# Swapping side chains on a nanobody against a homing endonuclease

The target is a homing endonuclease: MENEIWKDIPGYAGIYQVSNYGRVKSLPKSYIICNKYVVTAKEKVLKQRKVKGYKIIELNHKGIARRFPVHVLVAKMFIPNPNNYTEIDHIDTDRANNKFSNLRWCTHSMNMNNPITKEKIRNIPRIKGKENPLFEGKSPDAKAVIQYDMKNNIVAKYNSVHQAARKNDFSYSCIARVCRGERKTYKKFKWSYETESNYS

The starting nanobody, numbered sequentially along its chain: EVQLVESGGGLVQAGGSLRLSCAASGFVFDDTMRYWYRQAPGKEREWVAAISYVGFAKYADSVKGRFTISRDNSKNTVYLQMNSLKPEDTAVYYCNVKVWNGPTASEEYWGQGTQVTVSS

Folding the sequences together gives this model.
Amino acid sequence: MENEIWKDIPGYAGIYQVSNYGRVKSLPKSYIICNKYVVTAKEKVLKQRKVKGYKIIELNHKGIARRFPVHVLVAKMFIPNPNNYTEIDHIDTDRANNKFSNLRWCTHSMNMNNPITKEKIRNIPRIKGKENPLFEGKSPDAKAVIQYDMKNNIVAKYNSVHQAARKNDFSYSCIARVCRGERKTYKKFKWSYETESNYS
Amino acid sequence: EVQLVESGGGLVQAGGSLRLSCAASGFVFDDTMRYWYRQAPGKEREWVAAISYVGFAKYADSVKGRFTISRDNSKNTVYLQMNSLKPEDTAVYYCNVKVWNGPTASEEYWGQGTQVTVSS
Repeated sequence: MENEIWKDIPGYAGIYQVSNYGRVKSLPKSYIICNKYVVTAKEKVLKQRKVKGYKIIELNHKGIARRFPVHVLVAKMFIPNPNNYTEIDHIDTDRANNKFSNLRWCTHSMNMNNPITKEKIRNIPRIKGKENPLFEGKSPDAKAVIQYDMKNNIVAKYNSVHQAARKNDFSYSCIARVCRGERKTYKKFKWSYETESNYS
Repeated sequence: EVQLVESGGGLVQAGGSLRLSCAASGFVFDDTMRYWYRQAPGKEREWVAAISYVGFAKYADSVKGRFTISRDNSKNTVYLQMNSLKPEDTAVYYCNVKVWNGPTASEEYWGQGTQVTVSS
């Protein structure tokens, strides 16, 4: 669909709308100045701030200002999320391009598997001597969790099972069961505590 | 309380058509996403189609070109038009709604399902 479609933002009905192109506008309103004067403000497409590449909008209602990433508004309003994913990927990796056609709901693993993102990660230097357990005597972080694909490649590290569950919209208890060895895999991933050996 | 009631299932020969309906009651109209899922015997429930509040539709690859999701907001009802049915489409079909109630969270409601059986 090529036409721009505008929809009221939940909590801001009649006040602000967001479009499938990633624009945000204020709607017309009337107000009184000096207890005598009725003034009608026209609708206005709002400027957006860029923070770490993301477009951010500030919305004001009842004296309260709140900030929203625009891509989150667009995805929630225009993109079905049948698998209840918790992250949103910019398909072209341009964080400012918030057309709904450039957004998809995803897991953290899917987000890191974007080809452009994978190229950047592949070029990150590895610090092996400092984190080598044979050389430094391991001080294990028993709460840290490593996510592996079925080929045993590391997909992600998390500070905790709770973080892993939250970032992926997965079950905390199922991830923990895999880490404890009570279950072999979950969601087609292997999971382990960083300081424990994986069972095969 | 939110209630979803599916209807329109039945027995149909391969190549035939059925139209499923999912009427909703007891929720506010600011819910935006409506979904169809199906579950064949012995299989996991799988997503079939989704439609946003503003009418954007998405489909699972297995049903693209054959199924069409639509909605009538005045009746609080979502439809699934199923054409060119195959025996593989045999399943209990469930409708689902996800209500946006926070930045990362939604509440889910499910219907009881309607049986679709496609004979060869």

Every structure and change in binding here is predicted, not measured.

## 1. Y35S

Is Y35S predicted to hurt or help binding to the target?

It hurts. In the starting design, our first reference, CDR1 residue Y35 rests against target N81 and P82 and hydrogen-bonds to the N81 backbone. Serine keeps a hydroxyl but is probably too short to reach that backbone, and the variant has no reliable pose.

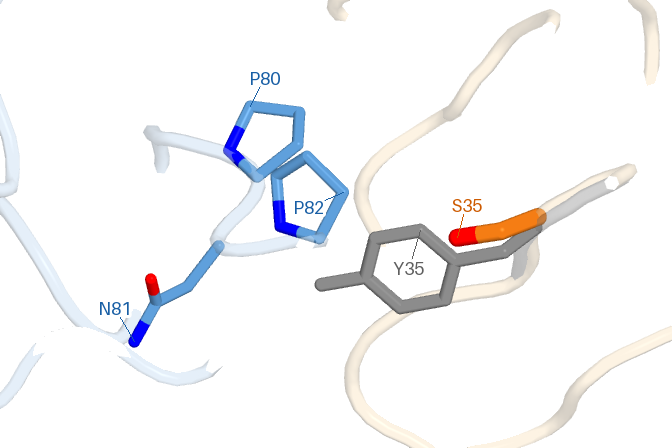
Y35S, with the old side chain in gray, the new one in orange, and target P80, N81 and P82 in blue. Only one of the repeated predictions is pictured each time, with dashes for its possible hydrogen bonds; the text counts only contacts that most of the models share.

## 2. Y35K

What's the verdict on Y35K?

Unfavourable, with weaker predicted binding. Lysine has the reach that serine lacks, yet the binder cannot be placed with confidence. A flexible, charged chain seems a poor substitute for a flat ring against target P82.

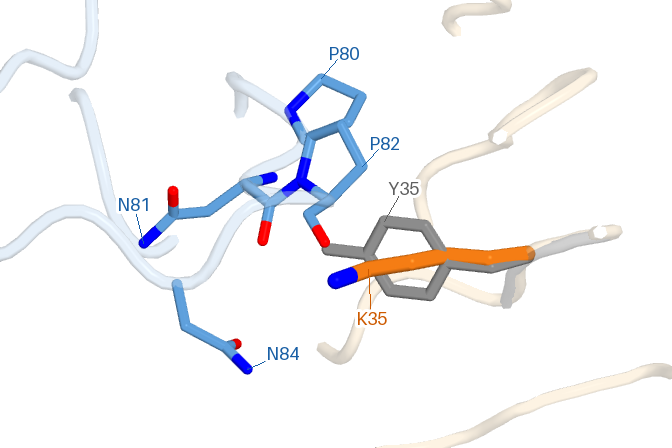
Y35K overlaid on the reference pose, near target P80, N81, P82 and N84.

## 3. Y35F

Verdict on Y35F?

Detrimental, by prediction. Phenylalanine keeps the ring and removes only the hydroxyl, and even this leaves the pose uncertain. That suggests the hydrogen bond to the backbone of target N81 matters in its own right.

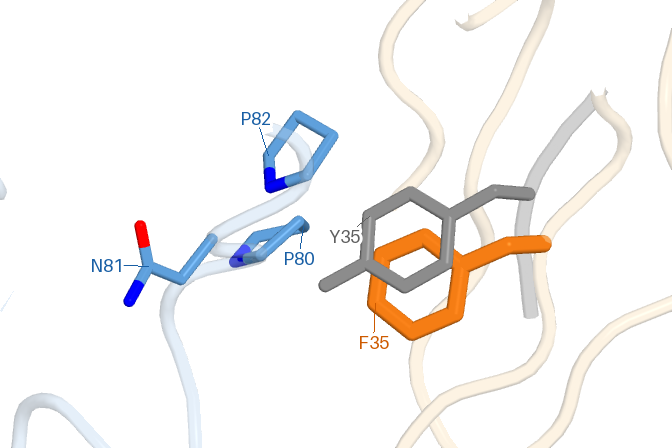
Y35F beside target P80, N81 and P82.

## 4. Y35H+S52K

Does Y35H+S52K weaken or strengthen predicted binding?

It weakens it. Histidine offers target N81 and P82 a smaller ring, while lysine adds length and charge in CDR2, where S52 only grazes target M77. No dependable pose emerges, and this variant cannot divide the blame between the swaps.

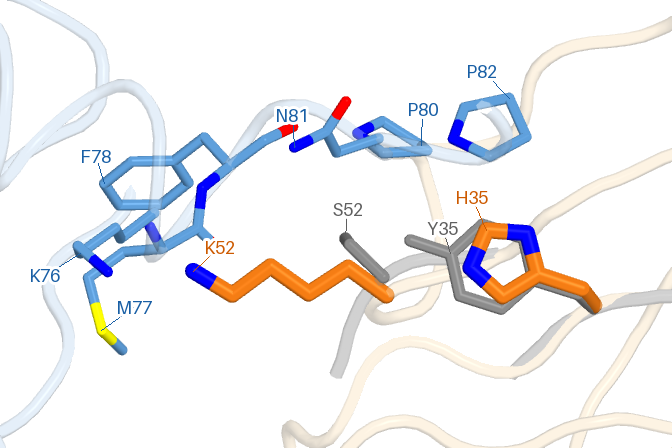
Y35H+S52K overlaid on the reference pose, with target M77, F78, N81 and P82.

## 5. Y35Q+E108K

Up, down or flat: where does Y35Q+E108K take computed binding?

Down. Glutamine can hydrogen-bond but has no ring to lay against target P82. The second swap reverses a CDR3 charge at the fringe of the interface, by target N84. Either could contribute, and the bound arrangement is unresolved.

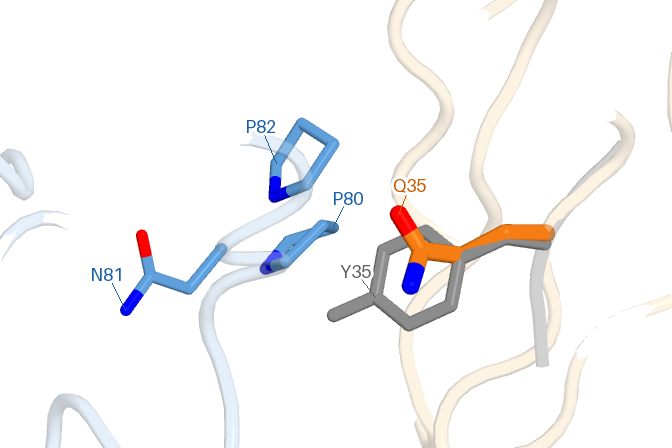
The Y35Q swap beside target P80, N81 and P82.

## 6. Y35H

Is Y35H alone a gain, a loss or neutral?

A predicted loss, again without a trustworthy pose. Histidine is therefore harmful even without S52K. Although both aromatic and polar, it probably cannot reach the backbone of target N81 as tyrosine does. The starting design remains the reference.

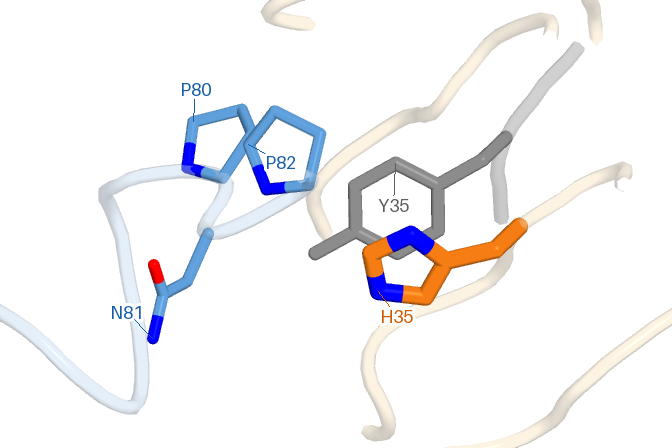
Y35H beside target P80, N81 and P82.

## 7. T104Y

Should we expect T104Y to hurt or help binding?

It is predicted to help, and T104Y is carried forward in the new reference. This CDR3 position only brushes target K76, whether as threonine or tyrosine, so its own contacts do not explain the gain. Elsewhere, binder M33 now meets target M77, which may reflect a small resettling of the interface.

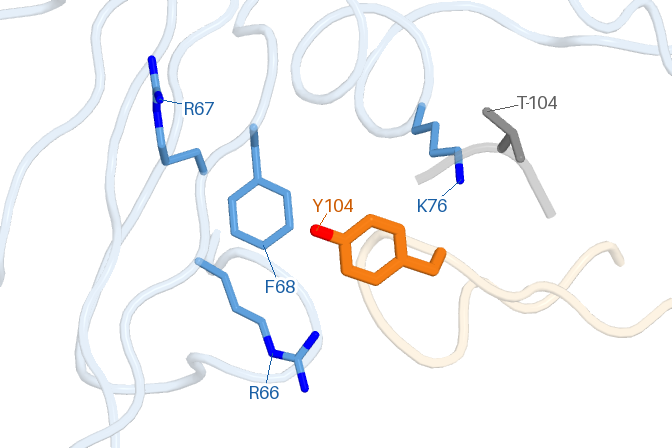
T104Y, with the old binder overlaid on the new pose, near target R66, R67, F68 and K76.

## 8. E108N

What's the verdict on E108N?

Unfavourable: modelled binding is weaker than the reference's. Binder E108 makes only glancing contact with target N84, yet the shorter, neutral asparagine leaves no convincing pose. So little contact does not account for the loss, though the negative charge may suit this lysine-rich target.

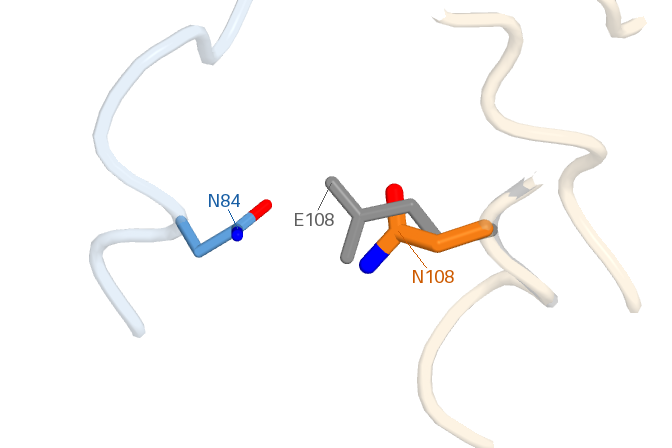
E108N overlaid on the reference pose, beside target N84.

## 9. W100D+Y104M

Verdict on W100D+Y104M?

Strongly detrimental to predicted binding. In the reference, W100 of CDR3 lies against target P10, L73, K76 and M77, while binder Y104 just skims K76. The variant cannot be reliably placed. Putting a small, charged aspartate on that largely nonpolar patch is a plausible cause, but neither swap is tested alone.

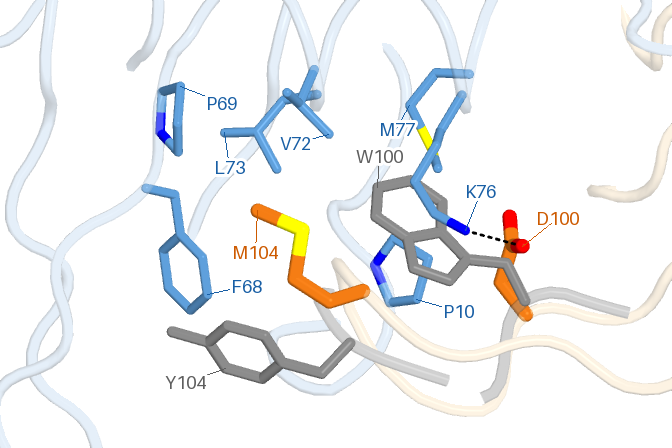
W100D+Y104M among target P10, F68, L73, K76 and M77.

## 10. Y35K+F56L

Does Y35K+F56L weaken or strengthen modelled binding?

It weakens it greatly, and the pose becomes uncertain. In the reference, Y35 covers target P80 to P82 and bonds to the N81 backbone, while F56 of CDR2 sits against target I5, F78 and F100. Y35K is already unfavourable alone. Leucine may cover the hydrophobic patch less well, but the reference has changed since that variant, so its share is unclear.

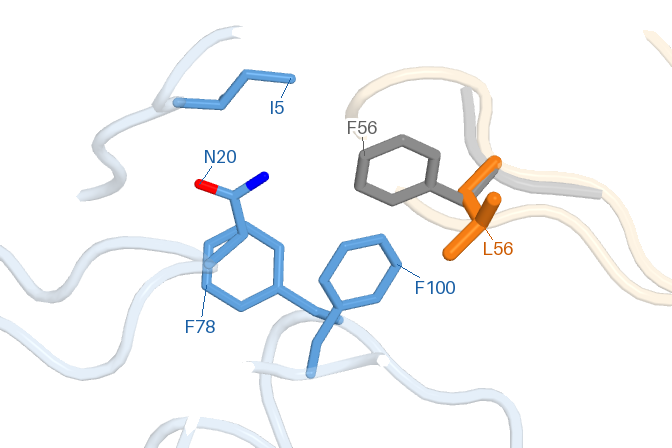
The F56L swap overlaid on the reference pose, near target I5, N20, F78 and F100.

## 11. A50Y+S52L

Up, down or flat: how does A50Y+S52L affect predicted binding?

Far down. Binder A50 fits against target P80, and S52 lightly touches target M77 and F78. Both swaps enlarge small CDR2 residues, so crowding may keep the surfaces apart, although there is no reliable pose to confirm it.

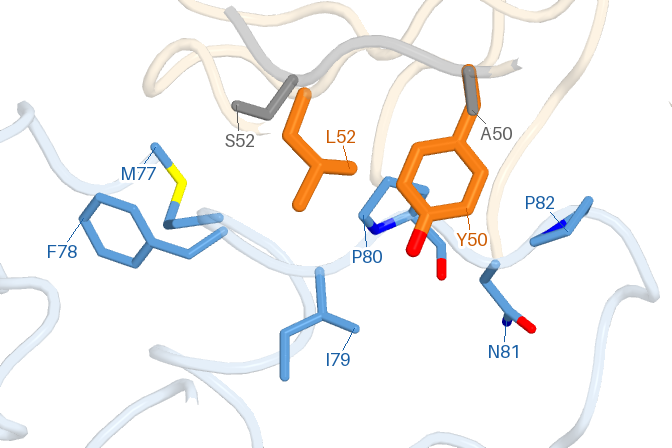
A50Y+S52L overlaid on the reference pose, along target M77 to P82.

## 12. Y35F+S52Y

Would you label Y35F+S52Y a gain, a loss or neutral?

A large computed loss, with no settled pose. The variant gives up the hydroxyl that bonds to target N81, already costly alone, and adds a bulky ring near target M77 and F78. Binder position 52 may have little spare room, but it has only been enlarged alongside other swaps.

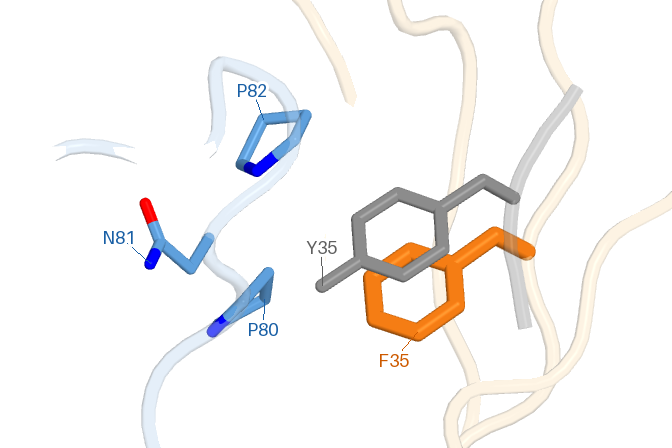
The Y35F swap with target P80, N81 and P82.

## 13. D31Y+F56K

Does D31Y+F56K hurt or help predicted binding?

It hurts badly, leaving the binder's placement in doubt. D31 of CDR1 lies against target P10, where tyrosine adds bulk and removes a charge. Lysine at binder position 56 brings a charge to target I5, F78 and F100, which offer it no polar side chain as a partner. Either swap could be responsible.

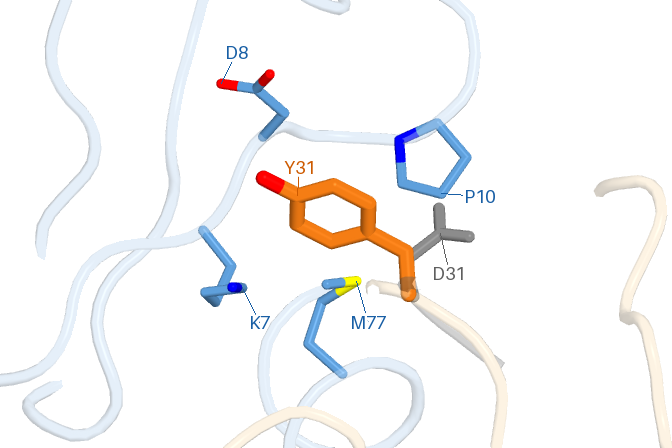
The D31Y swap overlaid on the reference pose, near target K7, D8, P10 and M77.

## 14. Y35L

What's the verdict on Y35L?

Very unfavourable, with much weaker predicted binding and no credible pose. Leucine is hydrophobic, which might suit target P80 and P82, but it has neither a flat ring nor a hydroxyl for the N81 backbone. Nonpolar bulk alone appears insufficient.

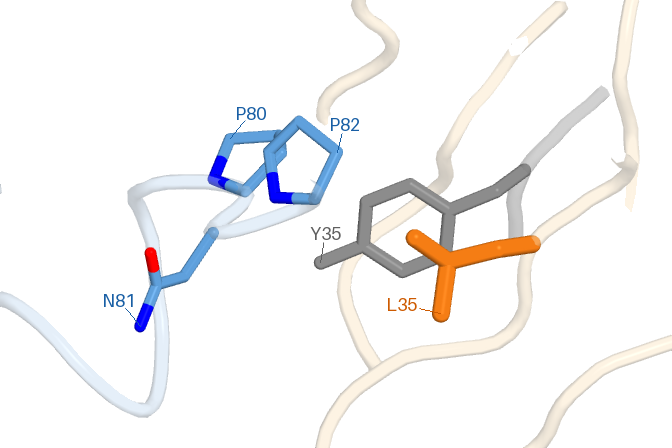
Y35L beside target P80, N81 and P82.

## 15. K98S

Verdict on K98S?

Detrimental to computed binding. In the reference, K98 of CDR3 lies along target N84 and hydrogen-bonds to it. Serine probably cannot span that distance, and the variant has no well-defined pose.

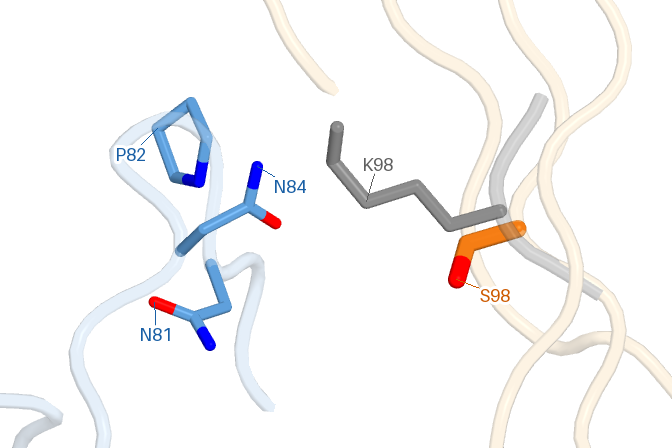
K98S near target N81, P82 and N84.

## 16. F56V

Does F56V weaken or strengthen binding?

Neither: predicted binding is about steady, and the reference keeps F56. The pose shifts, and valine retains contact with target F100 while losing I5 and F78. The aromatic ring thus seems dispensable when a smaller hydrophobic side chain can still reach target F100. This cautions against blaming F56L for the result of variant 10.

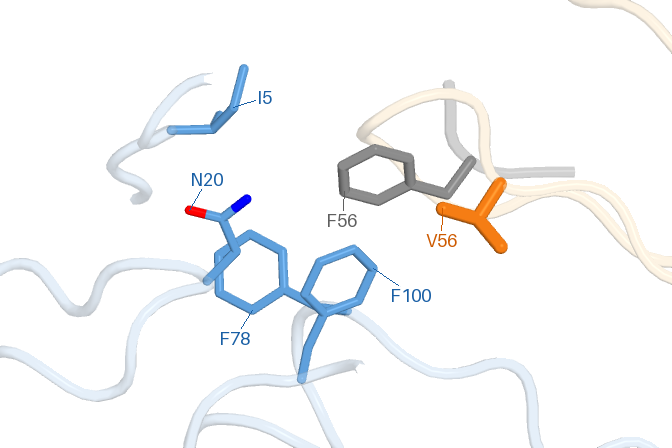
F56V with target I5, N20, F78 and F100.

## 17. Y35M+F56Y

Up, down or flat: how does Y35M+F56Y affect modelled binding?

Sharply down, with the pose unresolved. Methionine cannot reproduce tyrosine's bond to target N81, and F56Y adds a hydroxyl near nonpolar target I5, F78 and F100. The loss fits the other replacements of binder Y35, but the effect of F56Y is not isolated.

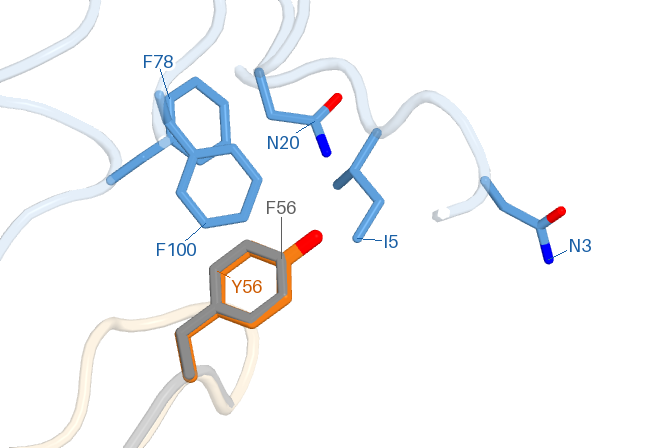
The F56Y swap overlaid on the reference pose, near target I5, N20, F78 and F100.

## 18. Y53G+S106D

Is Y53G+S106D a gain, a loss or neutral?

A large predicted gain, and both swaps join the reference. In CDR3, S106 has no lasting contact with the target, whereas D106 forms a salt bridge with target K76. In CDR2, glycine gives up the contact that Y53 makes with target K7.

The pose also shifts: binder F27 now meets target K167, binder P103 meets target R66, and binder Y109 hydrogen-bonds to target N159. The salt bridge may anchor CDR3 while the missing ring frees the binder to move, but neither swap can be credited separately.

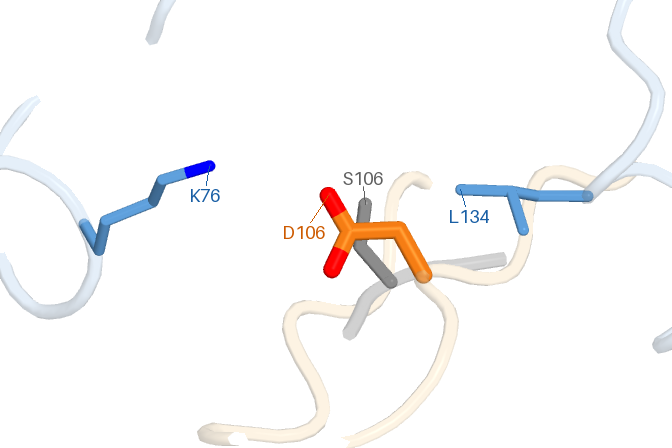
The S106D swap, with the old binder overlaid on the new pose, near target K76 and L134.

## What this target wants from a binder

The best design overall carries Y53G+T104Y+S106D: EVQLVESGGGLVQAGGSLRLSCAASGFVFDDTMRYWYRQAPGKEREWVAAISGVGFAKYADSVKGRFTISRDNSKNTVYLQMNSLKPEDTAVYYCNVKVWNGPYADEEYWGQGTQVTVSS

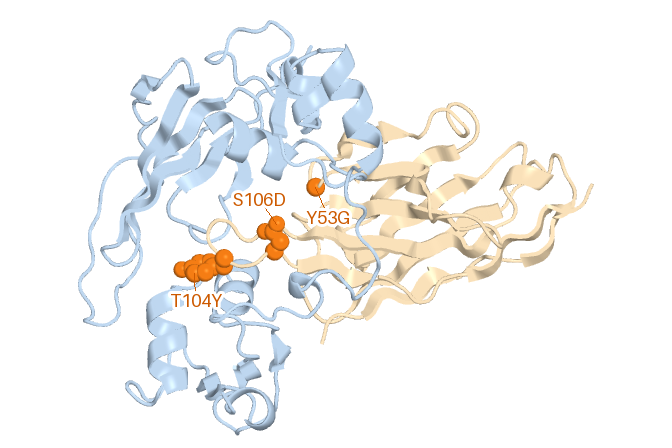
The whole final complex, with the target in pale blue, the binder in pale orange and the changes Y53G+T104Y+S106D as orange spheres.

This design is predicted to bind far better than the start, though its modelled interface is only moderately certain.

The predictions favour a close fit around target M77 to P82. Binder Y35 is the best-supported requirement, with a ring for the prolines and a hydroxyl for the N81 backbone. Around it, binder M33, W47, A50 and K58 supply packing, and Y37 bonds to the backbone of target P82.

On the neighbouring hydrophobic patches, they favour keeping the large ring of binder W100 against target P10, L73 and M77, and a nonpolar residue at binder position 56, where phenylalanine and valine both serve. In CDR3 they favour Y104, which ends up against target H162, and an acidic D106 facing target K76, tested only together with G53.

They argue against replacing binder Y35, shortening K98 to serine or neutralising E108 to asparagine. Less firmly, since the evidence comes from paired swaps, they also disfavour bulk at binder positions 50 and 52 and charge at 56 and 100.